Engineer: The target is a surface-adhesin E family protein from Psychrobacter, possibly one domain of it: MTRLLVFSLVLCSAQAYAAKWVQLADDDDSSFYIDIDSVRSISPYLVGSSSTDRYLSVFSRIDFNDGARLSSGEAYTHTIQYNYINCDMGSYFVKSFRMYNNREVVASDDYTIEDESEFKIAYPTTPPDDIIKTICV

The starting binder is a nanobody: EVKLVESGGGLVQPGGSLRLSCAASGSPYSLYKMGWYRQTPGKQRDLVADISSRGSTKYGDSVKGRFTISRDNTKNTVYLQMNSLKPEDTAVYYCYGSFLALNLYWGQGTQVTVSS

This is the structural model for those sequences.
């Protein structure tokens, strides 16, 4: 009884989150996605801002059709980025990324942000602009 | 710090040609895409062309058939051959490089002027 109840509660907890990748762009070599269900409002405090701007976070992904290689020669198949978006300024900051060879992380980094001046402008028709046009509605 | 250095801009007559170059340095990771955007005063920055490290290319509609992008991965350098230039091609041309779709690096821009 208790083991079945715990197992059932674990199964309910395990259904909490699943990525919903929506394709925003592609070319012959790669496809670019966001996880539309990962979009969250974030506090301006997290980016050192006192503004009333609308800040969001979102995961993005690139799949490489035939894989790709680092300058070291190490192979990877896809990348996932965690991004902060300023919807009012049309700007963004890549907070972190992971590069995968299938399920193995082959490279990663996390960036400390001190304040909103570290956000970059999302120029029209660039991938960050595609994200903004999709989620900042 | 990643640095992108553009060269090859200038003044040219309609129907003429120019070749732009952009060399990247200082990146701890290979740039997946390199390319060019352009901007005229009062307008948004538009894609001209980009090329992946595997050679896959994309062109803006207004330049297809006239411009050719190429890349030398051993020099981390991208080239834009611009033929049959028109007055509407007059703009500042910005080199860009992308590590991941969102890690974009930009050059300072080079002026191209197509005028009689």
């Amino acid at each position: 009884m208790t083991r079945l109840l715990v197992f059932s509660l674990v199964l309910c907890s395990a259904q909490a989150y699943a990525a919903k990748w929506v394709q925003l762009a592609d070319d012959d070599d790669s496809s670019f996605y966001i996880d539309i269900d990962s979009v969250r409002s974030i506090s301006p405090y997290l980016v050192g801002s006192s503004s009333t701007d609308r800040y969001l976070s979102v995961f993005s992904r690139i799949d490489f059709n035939d894989g790709a290689r680092l300058s070291s020669g190490e192979a990877y198949t896809h990348t996932i980025q965690y991004n902060y978006i300023n919807c009012d300024m049309g700007s963004y900051f890549v907070k972190s990324f992971r590069m995968y060879n299938n399920r193995e992380v082959v490279a990663s980094d996390d960036y400390t942000i001190e304040d909103e001046s570290e956000f970059k402008i999302a120029y029209p028709t660039t991938p960050p602009d595609d994200i903004i046009k999709t989620i900042c509605v | 710090e990643v640095k992108l250095v553009e060269s090859g801009g200038g003044l040219v007559q309609p129907g003429g040609s120019l070749r732009l170059s952009c060399a990247a340095s200082g990146s701890p990771y290979s740039l997946y895409k390199m390319g060019w955007y352009r901007q005229t005063p009062g307008k948004q920055r538009d894609l001209v062309a980009d090329i992946s490290s595997r050679g896959s290319t994309k062109y803006g509609d207004s330049v297809k058939g006239r411009f050719t992008i190429s890349r030398d991965n051993t020099k981390n350098t991208v080239y834009l051959q611009m033929n049959s230039l028109k007055p509407e091609d007059t703009a500042v041309y910005y080199c860009y490089g992308s590590f991941l779709a969102l890690n974009l690096y930009w050059g300072q821009g080079t002026q191209v002027t197509v005028s009689s």

Where does it sit?

Analyst: All structures and binding effects here are computed predictions, not measurements. Numbering is sequential along each chain. CDR3 lies on target strands bearing Phe32, Tyr92, Val94 and Phe97, beside the helical Pro127 and Pro128. CDR1 reaches target Ser71, CDR2 meets an acidic loop at Asp29, and the framework rests on the target's Tyr123 to Thr126 loop.

Engineer: What about p.Pro28Tyr/p.Leu104Ile in the binder? Pro28 in CDR1 grazes target Ser71, and Leu104 in CDR3 lies against Thr126 and Pro128.

Analyst: The pair underperforms the start in silico. Tyr28 reaches target Phe97, while Ile104 keeps leucine's contacts and adds a backbone hydrogen bond to Tyr92. Binder Tyr29, Tyr32 and Tyr37 lose packing, which may outweigh those gains.

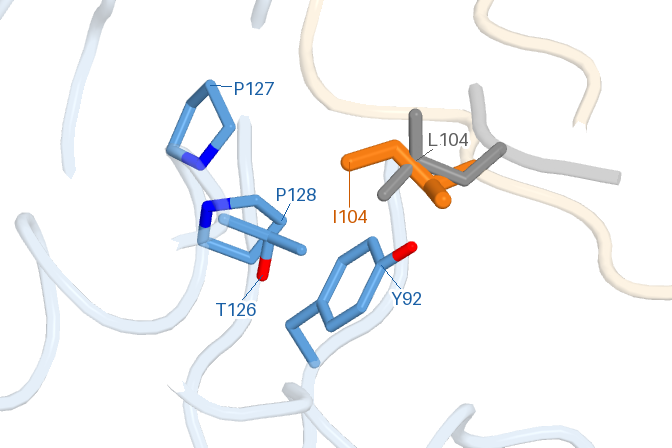
The binder's p.Leu104Ile near target Tyr92, Thr126 and Pro128, with the old side chain gray, the new one orange and target residues blue. These views use one predicted model apiece and draw its polar contacts as dashes; the text counts only contacts that most of the models share.

Engineer: And p.Leu102Arg/p.Asn103Arg in CDR3? Leu102 nestles among target Phe32, Tyr92, Val94, Pro128 and Ile131, and Asn103 touches Val94.

Analyst: Predicted affinity is far lower, and no reliable pose emerges. Long, charged side chains probably suit this largely nonpolar patch poorly, though their effects cannot be separated.

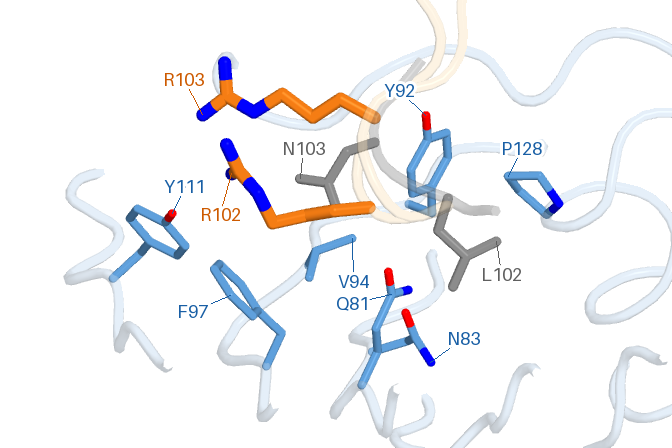
The binder's p.Leu102Arg/p.Asn103Arg with target Tyr92, Val94 and Phe97.

Engineer: Binder Ala101, also in CDR3, contacts target Phe32, Ile62 and Pro127. What does p.Ala101Gly do?

Analyst: It is predicted to be neutral, so the start remains the working design. Glycine only brushes target Ile62 and Pro127, while binder Leu104 gains a backbone hydrogen bond to Tyr92. The methyl group seems dispensable.

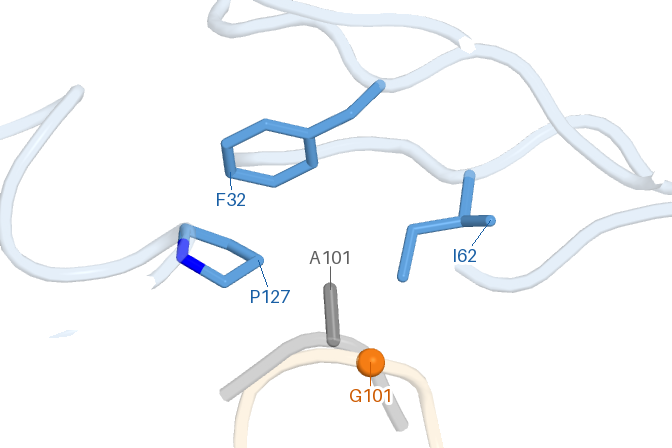
The binder's p.Ala101Gly with target Phe32, Ile62 and Pro127.

Engineer: How does p.Pro28Tyr/p.Leu100Asn fare? Pro28 skims target Ser71, and CDR3's Leu100 rests on Thr79, Gln81 and Phe97.

Analyst: It ranks far higher and becomes the working design. Tyr28 hydrogen-bonds to target Ser71 through its backbone, which proline, lacking an amide hydrogen, is less equipped to do. Asn100 keeps the Thr79 contact and may suit those polar surroundings. Neither replacement can take the credit alone.

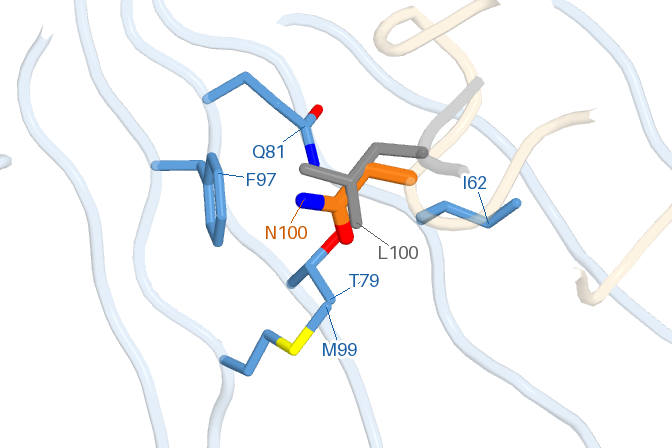
The binder's p.Leu100Asn with target Thr79, Gln81 and Phe97.

Engineer: Binder Phe99 in CDR3 lies against target Phe97 and Met99. What about p.Phe99Asn?

Analyst: That is predicted to be harmful. Asparagine hardly reaches either residue, and binder Tyr28 loses a backbone bond to Ser71. A small amide probably cannot cover this greasy surface as a ring does.

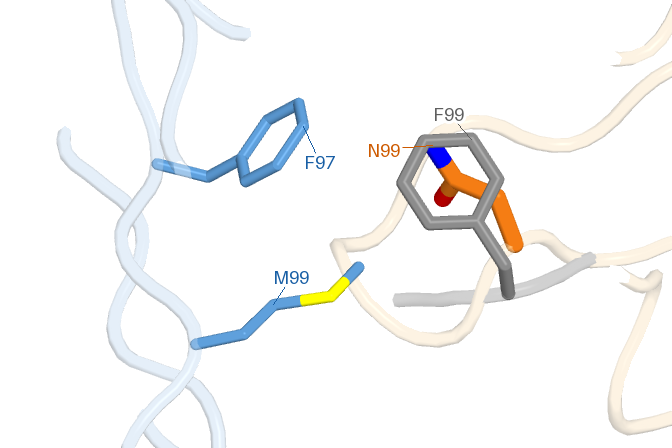
The binder's p.Phe99Asn with target Phe97 and Met99.

Engineer: Consider p.Tyr29Thr/p.Leu104Tyr. Tyr29 in CDR1 covers target Leu70, Phe97 and Met99, and Leu104 touches Thr126 and Pro128.

Analyst: The variant underperforms by a wide margin in silico. Thr29 bonds to target Ser71, while binder Tyr28 loses its bonds there. Tyr104 contacts target Thr126 and Pro127 but not Pro128. The rearranged CDR1, the bulkier ring at 104, or both could be responsible.

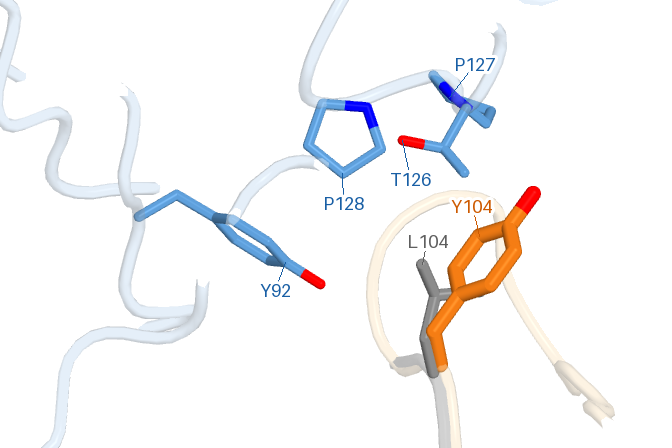
The binder's p.Leu104Tyr with target Thr126, Pro127 and Pro128.

Engineer: In CDR2, Ser52 hydrogen-bonds to target Asp29, and Arg54 touches Asp29 and forms a salt bridge with Asp66. What of p.Ser52Tyr/p.Arg54Lys?

Analyst: It ranks lower. Tyr52 bonds to target Asp27, and binder Lys33 loses its salt bridge to that residue. Lys54 touches Asp29 and Asp66 without a salt bridge. The tyrosine may disrupt charge pairing along this acidic edge.

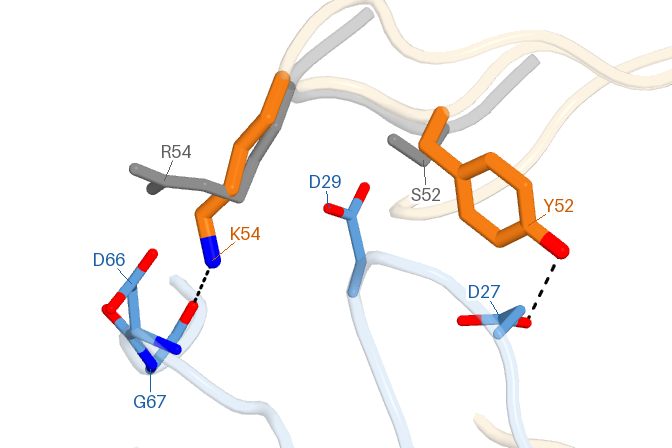
The binder's p.Ser52Tyr/p.Arg54Lys with target Asp27, Asp29 and Asp66.

Engineer: And p.Ala101Ile, where alanine sits against target Phe32, Ile62 and Pro127?

Analyst: It is predicted to be strongly deleterious. Isoleucine ends up on target Phe97 and Met99 instead, and binder Leu102 loses its packing on Tyr92. With glycine tolerated, the likely explanation is too little room for a branched side chain.

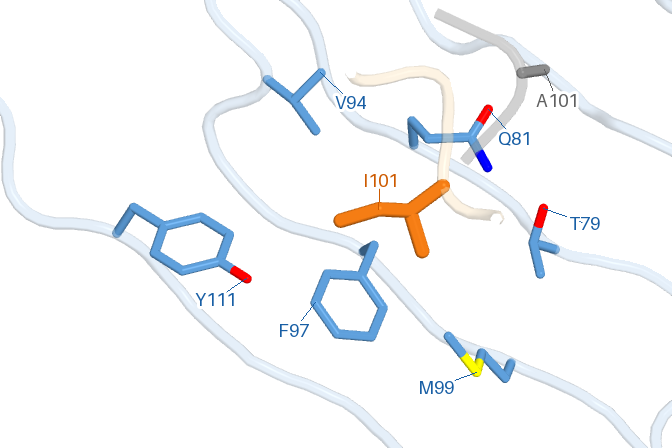
The binder's p.Ala101Ile near target Phe97 and Met99, with the old binder overlaid on the new pose.

Engineer: What does p.Arg54Lys do alone, given arginine's contact with target Asp29 and salt bridge to Asp66?

Analyst: It is predicted to be harmless, without a gain, so arginine stays. Lysine hydrogen-bonds to the backbone of target Asp66 and Gly67. That salt bridge appears optional, which points toward Tyr52 as the trouble in the earlier pair.

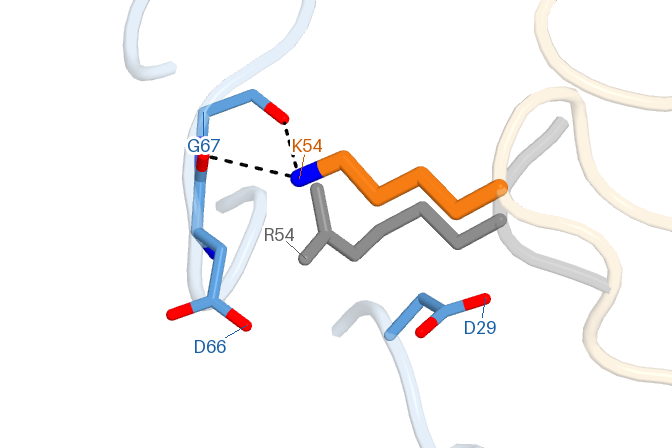
The binder's p.Arg54Lys with target Asp29, Asp66 and Gly67.

Engineer: How about p.Tyr29Ser, removing the ring that lies on target Leu70, Phe97 and Met99?

Analyst: It ranks about level and is not kept. Serine makes no lasting contact, but binder Tyr28 moves onto target Phe97, perhaps compensating. Losing this ring is therefore unlikely to explain the p.Tyr29Thr/p.Leu104Tyr result by itself.

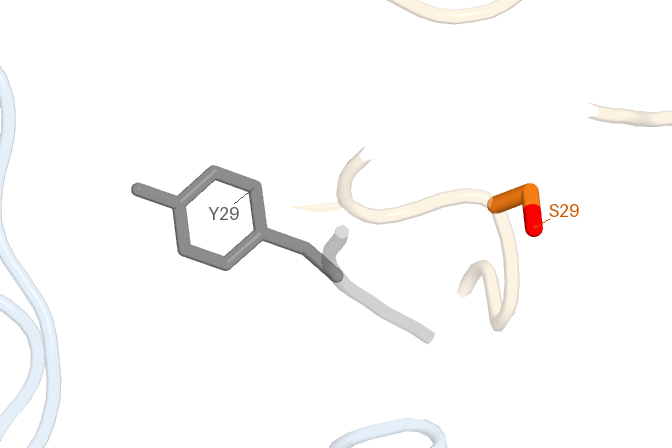
The binder's p.Tyr29Ser, with the old binder overlaid on the new pose and no target residue close enough to draw.

Engineer: Take p.Tyr32Trp/p.Leu104Ser. Tyr32 in CDR1 contacts target Ile62 and Phe64, and Leu104 contacts Thr126 and Pro128.

Analyst: This ranks far lower, with no dependable pose to inspect. Tryptophan may crowd its site, and serine offers little nonpolar surface to target Pro128, but either could be the cause.

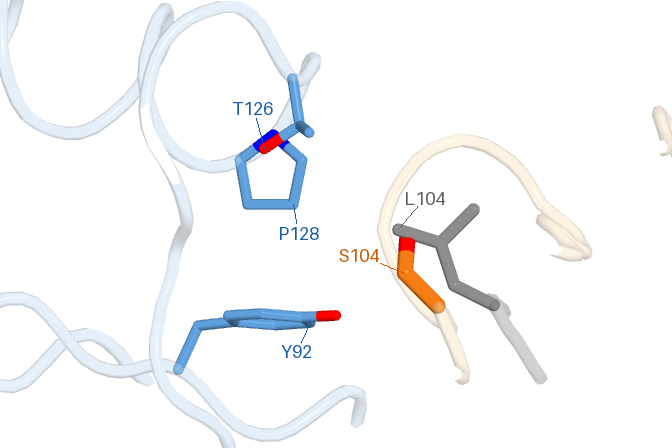
The binder's p.Leu104Ser with target Tyr92, Thr126 and Pro128.

Engineer: Binder Ser30 in CDR1 hydrogen-bonds to the backbone of target Arg69. What happens with p.Ser30Gly?

Analyst: It is predicted to be beneficial and joins the working design. Gly30 bonds to target Ser71 through its backbone. Binder Tyr29 gains packing on Ala107 and a hydrogen bond to Asp109, although binder Arg54 loses its salt bridge. Glycine's flexibility may let CDR1 settle more snugly.

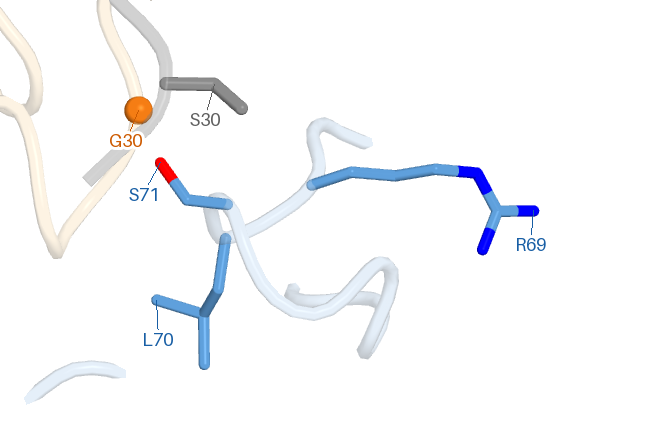
The binder's p.Ser30Gly with target Arg69, Leu70 and Ser71.

Engineer: And p.Tyr29Phe/p.Lys58Thr? Tyr29 now touches target Leu70, Phe97, Met99 and Ala107 and bonds to Asp109, while CDR2's Lys58 has no stable contact.

Analyst: Predicted affinity is lower. Phe29 keeps the packing but lacks the hydroxyl for target Asp109, and Thr58 stays clear of the target. The lost bond may matter in this design, but serine was tolerated at 29 earlier, and an indirect effect of Thr58 is possible.

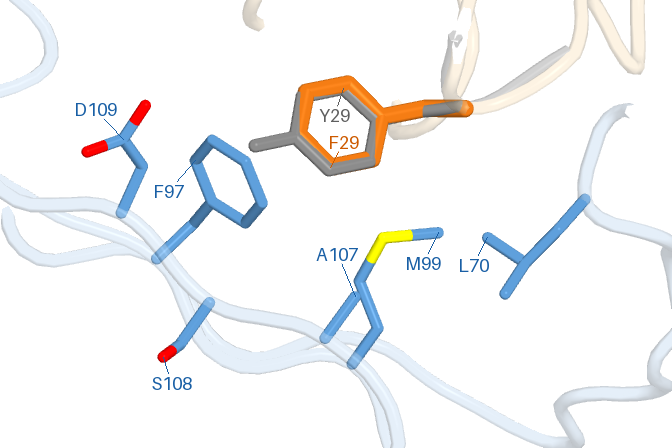
The binder's p.Tyr29Phe with target Leu70, Phe97, Met99, Ala107 and Asp109.

Engineer: What about p.Ser52Lys, at the serine that hydrogen-bonds to target Asp29?

Analyst: It underperforms in silico. Lysine touches Asp29 with neither a hydrogen bond nor a salt bridge, and binder Leu102 loses packing on target Tyr92 and Val94. Together with the tyrosine variant, this suggests a short side chain fits best, even beside acidic residues.

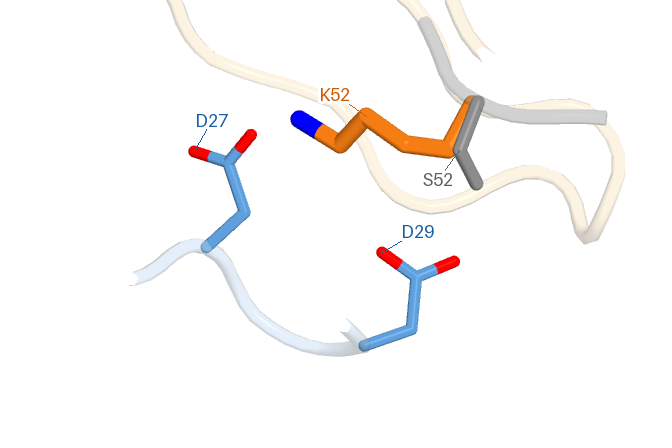
The binder's p.Ser52Lys with target Asp27 and Asp29.

Engineer: How does p.Ala101Gly/p.Leu104Ile compare? Ala101 touches target Phe32 and Pro127, and Leu104 touches Thr126 and Pro128.

Analyst: The combination is predicted to be helpful, and both enter the working design. Gly101 brushes target Pro127 and Pro128, Ile104 keeps leucine's partners, and binder Asn103 gains Phe97. CDR3 may seat better, though these contacts explain little. Glycine was neutral earlier and isoleucine was in a lower-ranked pair, so context seems to matter.

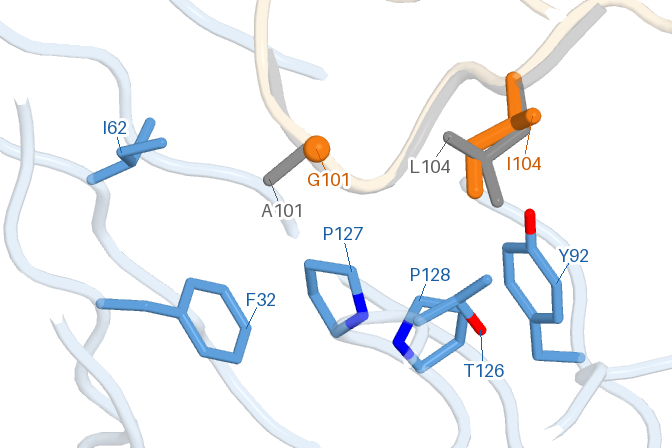
The binder's p.Ala101Gly/p.Leu104Ile with target Phe32, Thr126, Pro127 and Pro128.

Engineer: Binder Asn103 now rests on target Val94 and Phe97. What does p.Asn103Lys do?

Analyst: Predicted affinity is much lower. Lysine leaves both for target Tyr111, and binder Leu102 loses packing on Tyr92. As the arginine pair also suggests, a long, positive side chain seems ill suited to this nonpolar surface.

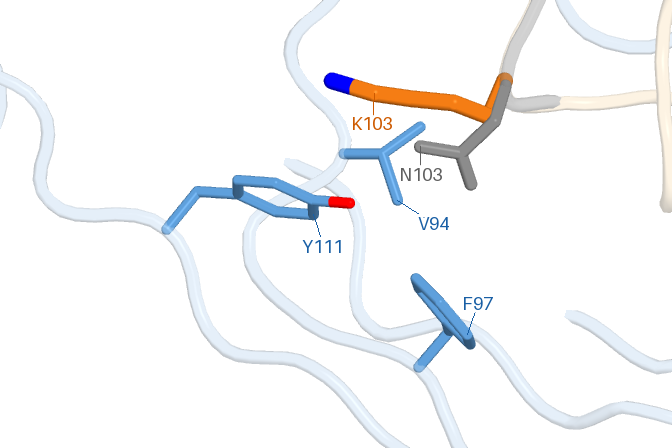
The binder's p.Asn103Lys with target Val94, Phe97 and Tyr111.

Engineer: And p.Gly30Thr/p.Tyr32Asp? Gly30's backbone bonds to target Ser71, while Tyr32 bonds to Asp29 and lies on Phe64 and Ala68.

Analyst: It is predicted to be very harmful. Thr30 bonds to the backbone of target Ser71, but binder Ser27 and Tyr28 lose bonds to that residue. Asp32 retains only Phe64. Threonine may distort the loop, and aspartate may be repelled by target Asp29; their shares are unknown.

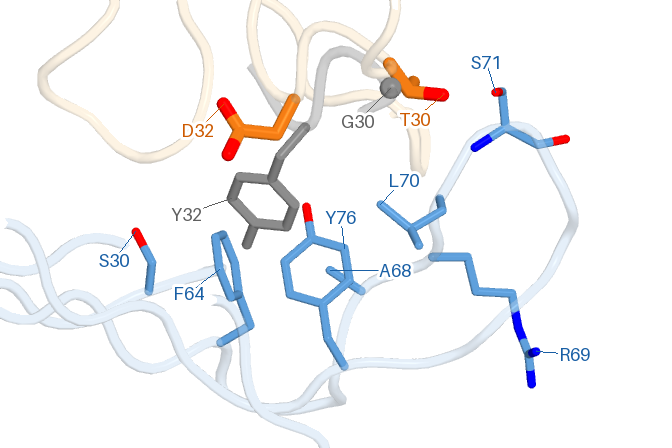
The binder's p.Gly30Thr/p.Tyr32Asp with target Phe64, Ala68 and Ser71.

Engineer: Which design comes out best overall?

Analyst: The one carrying p.Pro28Tyr/p.Ser30Gly/p.Leu100Asn/p.Ala101Gly/p.Leu104Ile, which ranks far above the start and has a confidently predicted interface: EVKLVESGGGLVQPGGSLRLSCAASGSYYGLYKMGWYRQTPGKQRDLVADISSRGSTKYGDSVKGRFTISRDNTKNTVYLQMNSLKPEDTAVYYCYGSFNGLNIYWGQGTQVTVSS

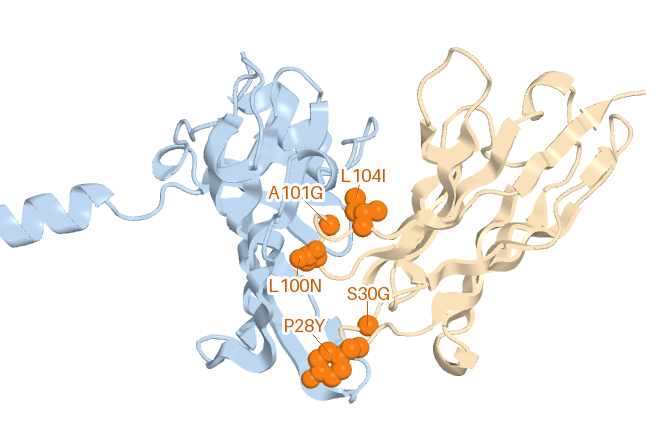
The final complex, with the target pale blue, the binder pale orange and side chains that differ from the start as orange spheres.

Engineer: What does this target want from a binder?

Analyst: In CDR3, the predictions favor Phe99 on target Phe97 and Met99, Leu102 by Phe32 and Tyr92, and a medium-sized aliphatic residue at 104 against Thr126 and Pro128. Among these go a polar Asn100 by target Gln81, a tiny residue at 101 and a compact, uncharged Asn103.

In CDR1, they favor Tyr28 and Gly30 offering backbone bonds to target Ser71, with Tyr32 on Phe64. Tyr29 reaches target Asp109, though it is replaceable in one context. The acidic edge suits binder Lys33, a short Ser52 and either arginine or lysine at 54. Framework residues Tyr37, Gln44, Arg45 and Trp106 cover the target's Tyr123 to Thr126 loop, but no variant tests them.

The predictions argue against bulk at binder positions 52 and 101, losing the ring at 99, and long positive side chains at 103. Evidence from pairs alone also cautions against arginine at 102, tryptophan or aspartate at 32, threonine at 30, and tyrosine or serine at 104.